# Designing a minibinder for a TfoX/Sxy family protein

The target was a TfoX/Sxy family protein from Xanthomonadales.

Target sequence: MATDLSFVEFISEQAALGARISHKKMFGEYAIYVDTKMVGLACDNSLFVKPAAMTSDLTAGFPVRAPYPGGKPHPVVDELLDEPDRLRQLLLATAACMPEPKLRAPKKTTKSKRSVSTTV

Starting binder sequence: HMSEEEFEEFINDYEEMIDFIIGDKEDKFKKDFKKLIKFLKKEYKKGNKNLEKYKNYKKLKKLEKDFVKKIKKYYNQ

The two are predicted to dock like this:
């Protein structure tokens, strides 16, 4: 069975990211985006997230399945749908690990962007 | 109606979706899809700018239907 739109809408509601989260239907399934980066896939009414080294602790203990026989295994995090704060944390962290989409390549002119990392 | 940025985003989204679902393994569906993407890029450069035309392109819709059937068969086993 493909993925129902209502399942995808539930993911978006629980993540509570407003306009930062979006989806696109392709091949009967839904790609899930946060901050324009693909972070996961809603496939067969289950939520698959992209694995990343920096998020391995957040996805530890969840089932790992490939969405397709030739595909790579991904954590399936359906249980996080009942834990909105943890779901949001995972989706944001996954997006932070993904490369920025290069819709327009700037001419190597770096934006002076102050990156402030706070652990507190 | 569709800007070059919107077209590139449309194409990139499909490429990322295919890589997520199918992965790194060689697969005839992935190969056929990549050929279709090259064709759509050529059509866009010719001035075909209607996004609904690309979303409803017959070969794309057929690939989607065939893939959905394949996924259903996989999960029903």
């Amino acid at each position: 069975m493909a993925t129902d739109l209502s399942f995808v809408e539930f993911i978006s509601e629980q993540a509570a990211l407003g306009a930062r989260i979006s989806h696109k239907k392709m091949f009967g399934e839904y790609a899930i985006y946060v901050d324009t980066k693909m972070v996961g896939l809603a496939c067969d009414n289950s939520l698959f997230v992209k694995p990343a080294a920096m998020t391995s602790d957040l996805t530890a203990g969840f089932p790992v399945r490939a969405p397709y026989p030739g595909g790579k295994p991904h954590p399936v995090v359906d249980e996080l749908l009942d834990e909105p704060d943890r779901l949001r944390q995972l989706l944001l962290a996954t997006a932070a690990c993904m490369p920025e989409p290069k819709l327009r390549a700037p001419k190597k002119t770096t934006k002076s962007k102050r990156s402030v990392s706070t652990t507190v | 109606h569709m800007s070059e940025e919107e077209f590139e985003e449309f194409i990139n989204d499909y490429e990322e979706m295919i890589d997520f679902i199918i992965g790194d393994k060689e697969d005839k569906f992935k190969k056929d899809f990549k050929k279709l993407i090259k064709f759509l890029k050529k059509e866009y450069k010719k001035g075909n700018k209607n996004l609904e035309k690309y979303k409803n392109y017959k070969k794309l819709k057929k690939l989607e239907k065939d893939f959905v059937k394949k996924i259903k068969k996989y999960y029903n086993q």

All structures and binding effects described here were computed, and none has been checked by experiment.

Mutant 1 carried G23H/K72F/Y75G. Binder G23 and K72 only grazed the target, while Y75, in helix 3, lay against target C43 and D44 and hydrogen-bonded to the P67 backbone. Predicted affinity decreased. H23 reached target G71 and K72, and F72 met target P69, but these gains probably could not replace the contacts that glycine gave up.

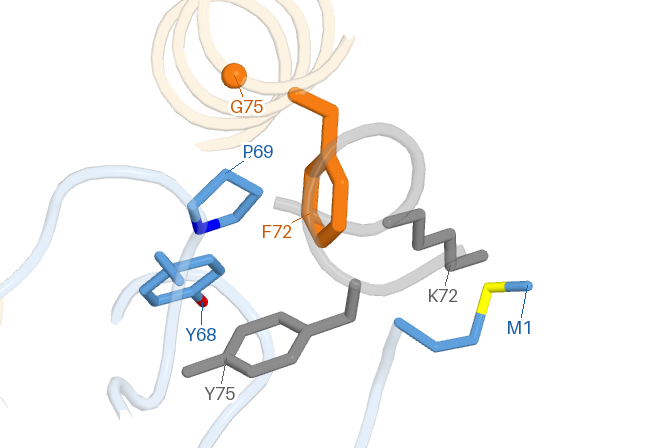
Y75G and K72F near target M1, Y68 and P69, with old side chains gray, new ones orange and target residues blue. Each close-up shows one of several predicted models, with close polar atoms joined by dashes; the text goes by what most predictions agree on, which may be fewer bonds.

Mutant 2 was I22L/F29Y/Y74K. The binder's loop residue I22 rested on target Y68, Y74 rested on target P69, and F29 had no regular partner. The starting design, still the current lead, came out ahead in the prediction. L22 and K74 lost both contacts, suggesting that this tyrosine and proline patch rewarded close nonpolar packing.

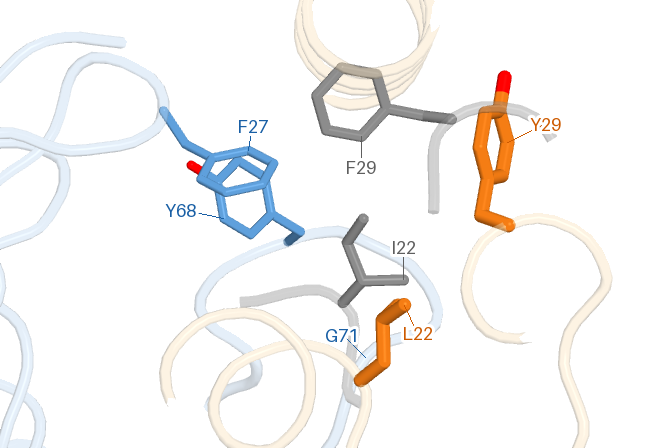
I22L and F29Y with target F27, Y68 and G71.

Mutant 3 combined I21Q/E64A/F67S. Binder I21 touched target L41 and Y68, E64 touched target F27, and F67 touched both target rings. This mutant was inferior by the score. It bound in a different modeled pose, with Q21 hydrogen-bonding to the target backbone and S67 out of contact. The new polar bonds apparently did not repay the lost hydrophobic bulk.

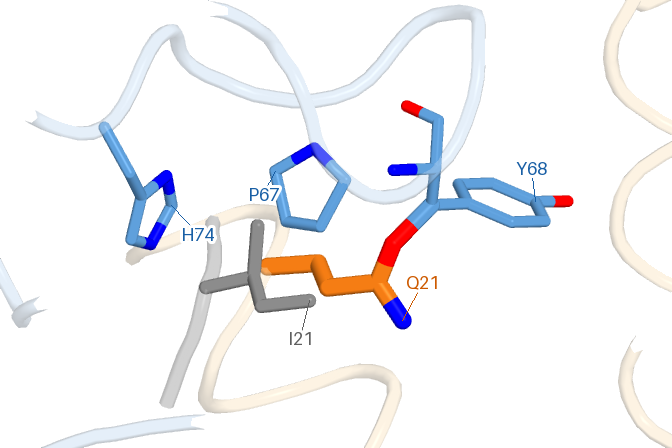
I21Q beside target P67, Y68 and H74, with the old binder superimposed on the new pose.

Mutant 4 introduced D27N/F33L/F67Q. In helix 2, binder D27 hydrogen-bonded to target Y68 and F33 leaned on target F27, while F67 bridged the two rings. Predicted affinity fell. N27 disengaged, L33 stayed on target F27, and Q67 kept only target Y68. Thinner aromatic packing around target F27 was a plausible cause.

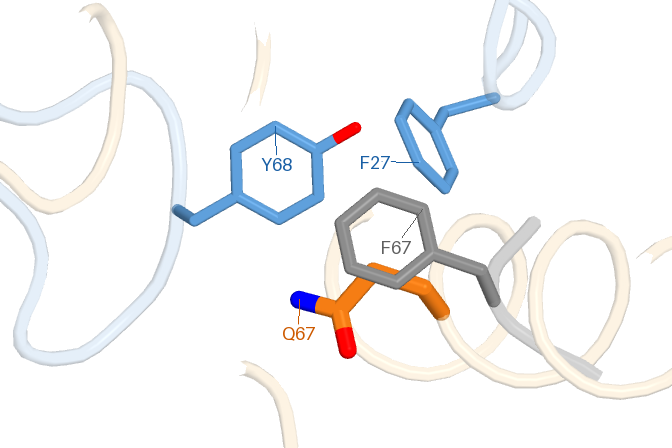
F67Q with target F27 and Y68.

Mutant 5 carried E8L/I21Q/F67V. Binder E8 brushed target L103, while I21 and F67 together covered target F27, L41 and Y68. It finished far behind in the prediction, and no reliable binding pose emerged. As in mutant 3, changing positions 21 and 67 together may have undermined the hydrophobic center.

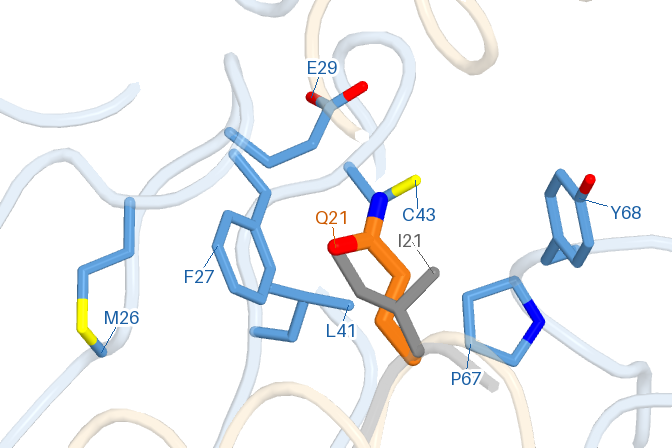
I21Q among target residues including F27, L41, P67 and Y68.

Mutant 6 was E16N/M17P/K69E. In helix 1, binder E16 touched target M38, and M17 nestled among target M26, F27, E29, A31 and L41. Binder K69 had no lasting contact. Predicted affinity dropped sharply, and the complex could not be modeled with confidence. Proline was the main suspect, since it both removes a long nonpolar side chain and disrupts a helix.

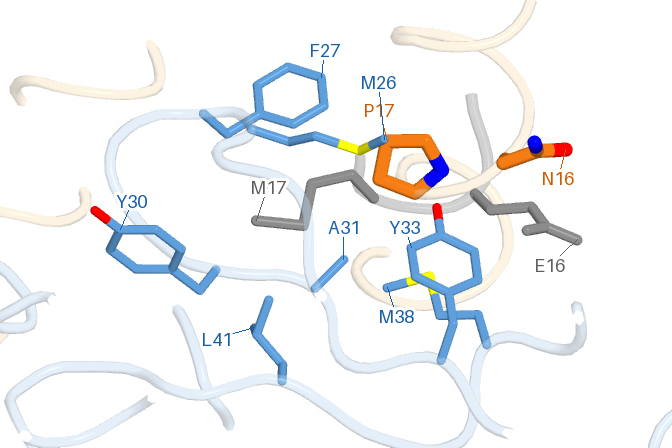
M17P and E16N near target M26, F27, M38 and L41.

Mutant 7 brought together E15Y/E16D/K34M. Of the three binder residues, only E16 consistently touched the target, at M38. The mutant was superior by the score and became the current lead. D16 formed a salt bridge with target R104, and binder F20 and I21 gained backbone hydrogen bonds to target H74 and K72, respectively. These bonds may have helped, though Y15 and M34, which made no persistent contacts, could have contributed indirectly.

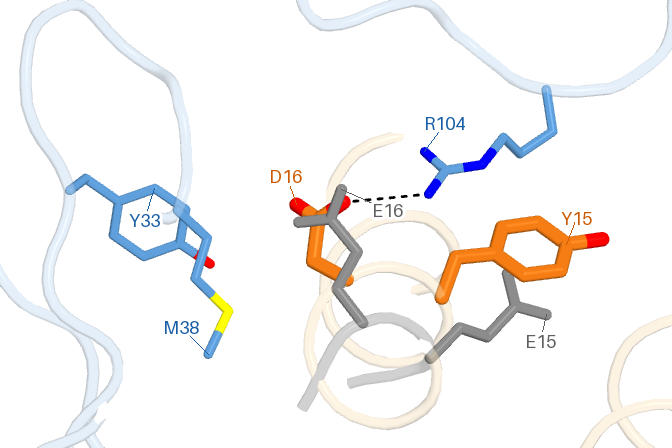
E16D and E15Y with target Y33, M38 and R104.

Mutant 8 added F10L/D13Q/Y75F to that lead. Binder F10 stood clear of the target, D13 touched target M26 and paired with K24, and Y75 contacted target C43, D44 and P67. The result was far inferior by the score. Q13 lost the salt bridge, and F75, lacking a hydroxyl, lost target D44 and the hydrogen bond to P67. Both sites seemed to need a side chain capable of specific polar pairing.

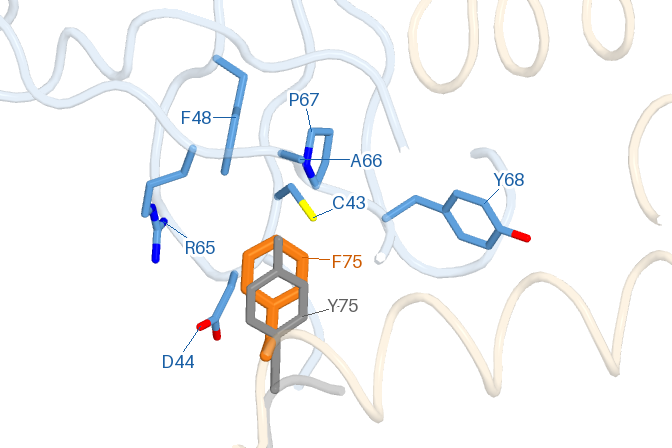
Y75F beside target C43, D44 and P67.

Mutant 9 carried N12D/M17P/I18P. Binder N12 touched target L103, M17 touched target M26, F27 and L41, and I18 also met target F27. Predicted affinity decreased steeply, with no dependable pose. Two consecutive prolines probably broke helix 1 just where it faced the target's hydrophobic surface.

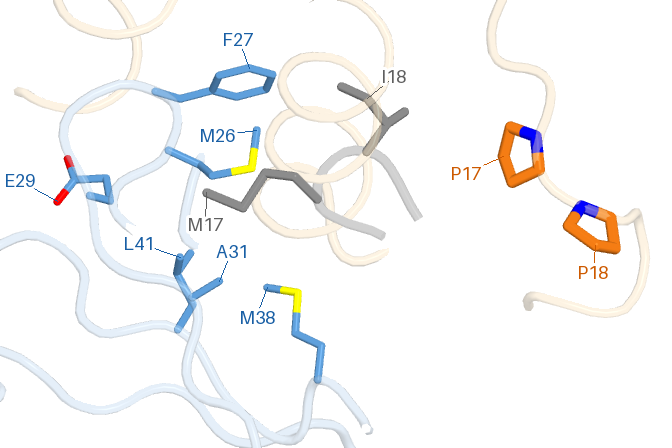
M17P and I18P superimposed on the earlier design's pose, near target M26, F27 and L41.

Mutant 10 was F20L/F33L/V68I. Binder F20 sat among target M38, G40, L41, F48, V49, K50 and H74, while F33 and V68 flanked target F27. It came out behind the current lead in the prediction. L33 and I68 held on to target F27, but L20 no longer reached target F48 or V49. Leucine was likely too small to fill that pocket.

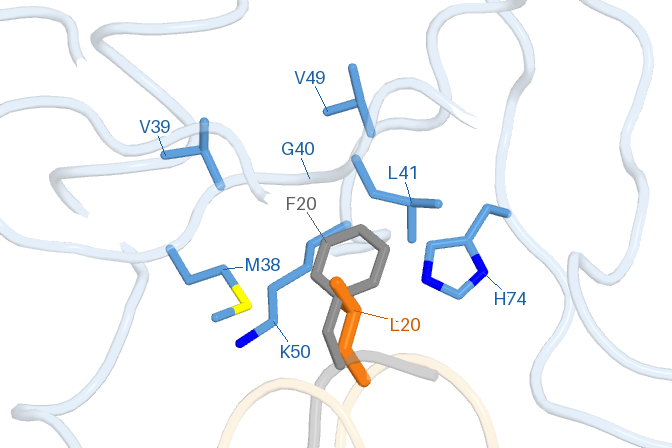
F20L with target M38, L41, V49, K50 and H74.

Mutant 11 combined D13M/F20L/E64L. Binder D13 supplied the salt bridge to target K24, F20 occupied the pocket, and E64 lay on target F27. Predicted affinity was much lower, and the binder's placement was uncertain. F20L had left a recognizable pose in mutant 10, so removing the acids at 13 and 64 may have added to the damage.

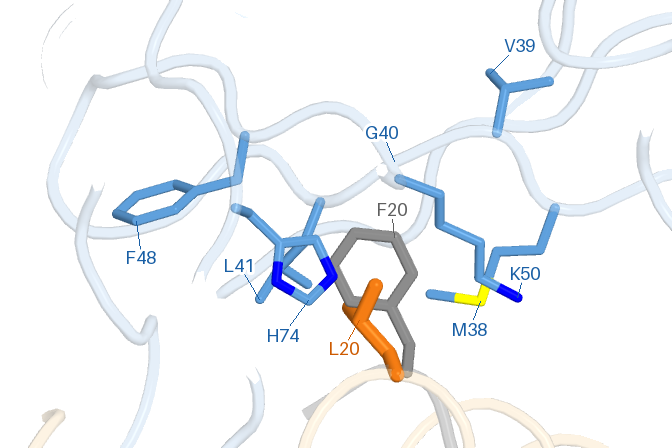
F20L near target M38, L41, F48 and H74.

Mutant 12 introduced E9K/I21R/E64R. Binder E9 paired with target K24, I21 contacted target L41, P67, Y68 and K72, and E64 touched target F27. The current lead was far superior by the score, and the mutant had no trustworthy pose. Lysine at 9 could have repelled target K24, while the arginines put charge against largely nonpolar surfaces.

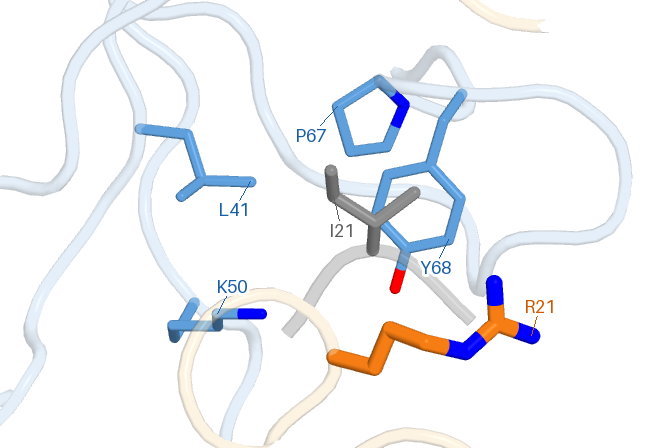
I21R with target L41, K50, P67 and Y68.

Mutant 13 carried E8N/D27A/Y75K. Binder E8 touched target L103, D27 hydrogen-bonded to target Y68, and Y75 lay against target C43, D44 and P67. Predicted affinity increased, and this became the current lead. The pose shifted, and K75 formed salt bridges with target E29 and D44. N8 stayed on target L103, which binder I11 now touched too, while A27 let go of the target. Charge pairing at 75 was the likeliest benefit, although it was never tested alone.

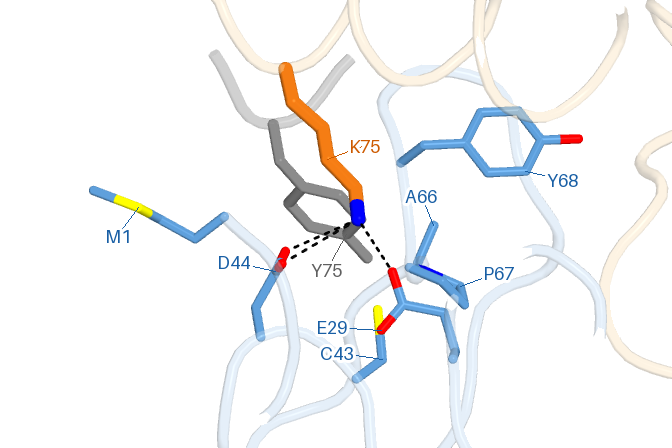
Y75K near target E29, D44 and Y68.

Mutant 14 added F20T/I21R/F33L to the new lead. Binder F20 filled its pocket, I21 and F33 pressed on target F27, and I21 also made a backbone hydrogen bond with target Y68. It fell far behind in the prediction. In a shifted pose, T20 retained only target M38 and K50, and L33 lost contact. R21 bonded to the backbone of target M26 and F27, but that evidently could not offset a mostly vacated pocket.

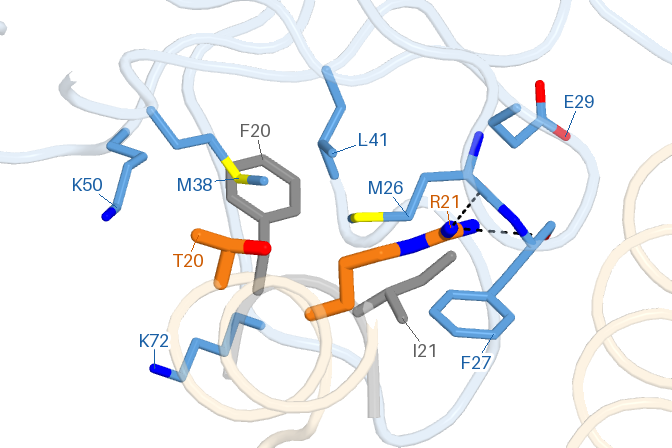
F20T and I21R with target M26, F27, M38 and K50.

Mutant 15 was F20Q/V68T/Y74R. Besides the pocket residue F20, it changed binder V68, on target F27, and Y74, on target Y68 and P69. A large decrease in predicted affinity followed. Q20 and T68 made hydrogen bonds, but Q20 lost target G40, L41 and F48, and R74 found no stable partner. Polar groups again seemed poor substitutes for nonpolar packing.

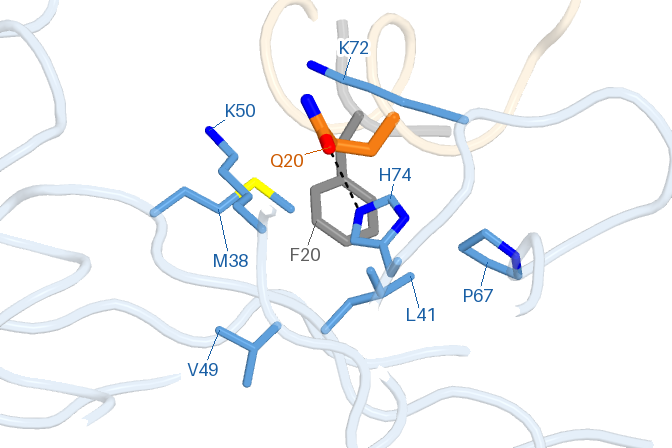
F20Q near target M38, L41, K50 and H74.

Mutant 16 combined E9D/Y15L/Y74N. In the current lead, binder E9 hydrogen-bonded to target S112 and K113 and paired with R114. Y15 lay on target K102, and Y74 on target Y68 and P69. The mutant was inferior by the score. L15 kept its contact, but D9 merely skimmed target K107 and N74 skimmed P69. Aspartate may have been too short at 9, and asparagine too small to replace the ring at 74.

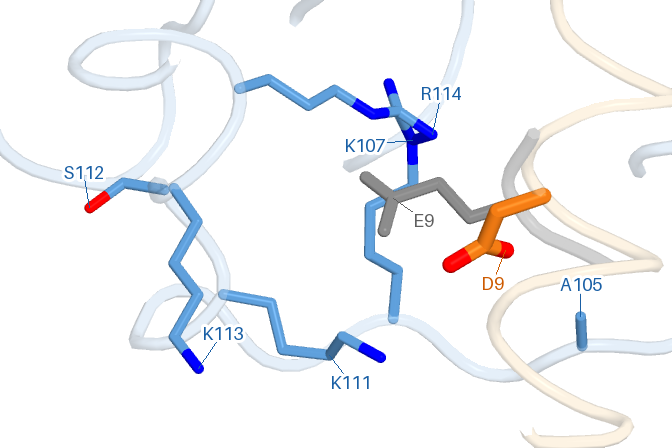
E9D with target K107, S112, K113 and R114.

Mutant 17 carried E9R/Y14W/F20L. Binder E9 held the target's basic tail, Y14 touched target M26 and F27, and F20 reached target F48 within the pocket. Predicted affinity fell substantially. W14 preserved both contacts, but R9 left the tail and L20 again missed target F48. Charge reversal probably compounded the cost of an underfilled pocket.

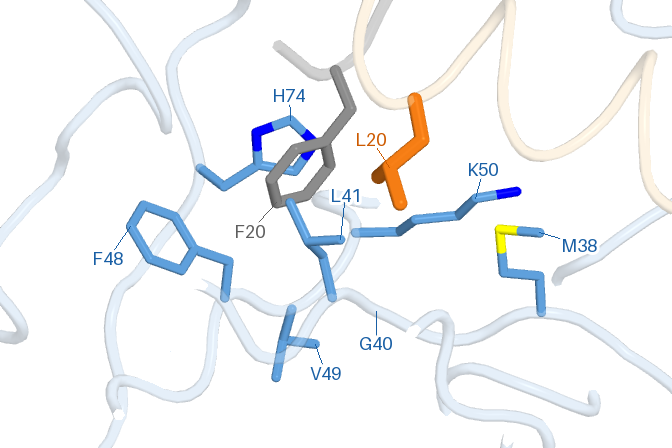
F20L among target M38, L41, F48, K50 and H74.

Mutant 18 introduced F20M/G23N/E26Q. Binder F20 sat in the pocket, loop residue G23 made a backbone hydrogen bond with target Y68, and E26 grazed that same tyrosine. It came out far behind in the prediction, without a convincing pose. Losing the ring at 20 or glycine's flexibility at 23 could have been responsible, but there were no reliable contacts to tell which.

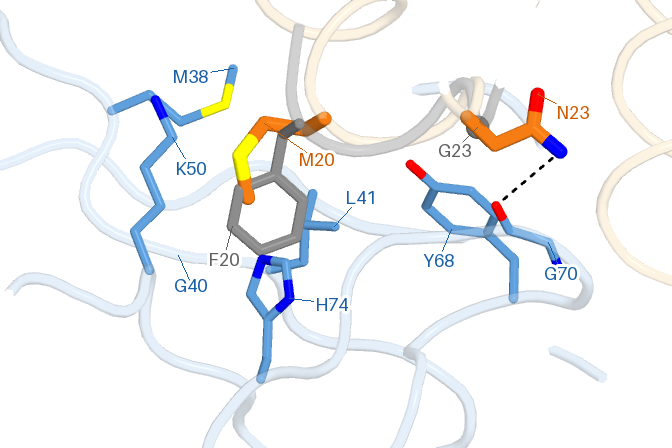
F20M and G23N near target M38, L41, Y68 and H74.

Mutant 19 was E5L/E6K/Y15Q. Binder E5, E6 and Y15 touched target T110, K113 and K102, respectively. Predicted affinity decreased. All three contacts disappeared, as did the hydrogen bonds from binder N12 to the backbone of target K102 and L103. A less acidic start to helix 1 may have loosened its hold on the basic tail.

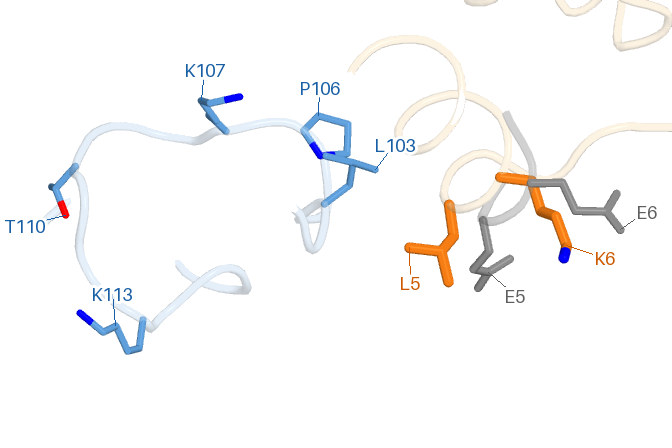
E5L and E6K with target L103, T110 and K113.

The best design was mutant 13, which carried E8N/E15Y/E16D/D27A/K34M/Y75K relative to the start. It was far superior to the starting design by the score, and its interface was modeled with confidence.

Final binder sequence: HMSEEEFNEFINDYYDMIDFIIGDKEAKFKKDFMKLIKFLKKEYKKGNKNLEKYKNYKKLKKLEKDFVKKIKKYKNQ

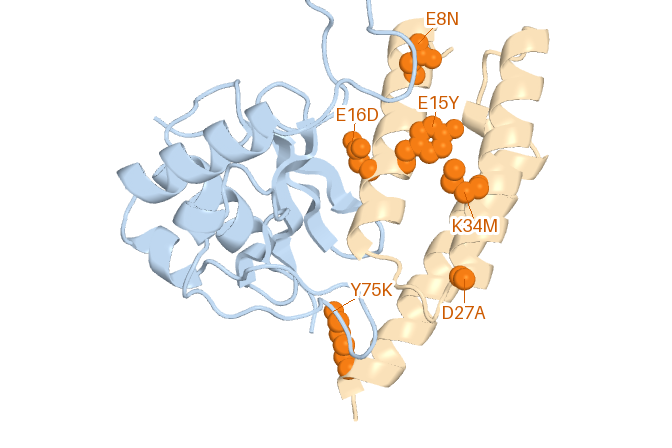
The final complex, with the target pale blue, the binder pale orange and side chains that differ from the start as orange spheres.

Because mutations always came in threes, the preferences at individual positions remained inferences. The predictions favored a hydrophobic center, with binder F20 in the pocket lined by target M38, L41, F48 and H74, and M17 against target M26, F27 and L41. Binder Y14, I21, F33, F67 and V68 surrounded target F27 with aromatic or nonpolar side chains, and Y74 covered target Y68 and P69.

Around this center, the predictions favored complementary charges: binder E9 for target R114, D13 for target K24 and R114, and K75 for target E29 and D44. Binder N12 added hydrogen bonds to the target backbone, while the side chain of binder D27 appeared dispensable. They disfavored prolines within helix 1, any tested replacement of F20, polar or smaller residues at 21, 67 and 74, and neutral or positive side chains in place of the acids facing the target's lysines and arginines.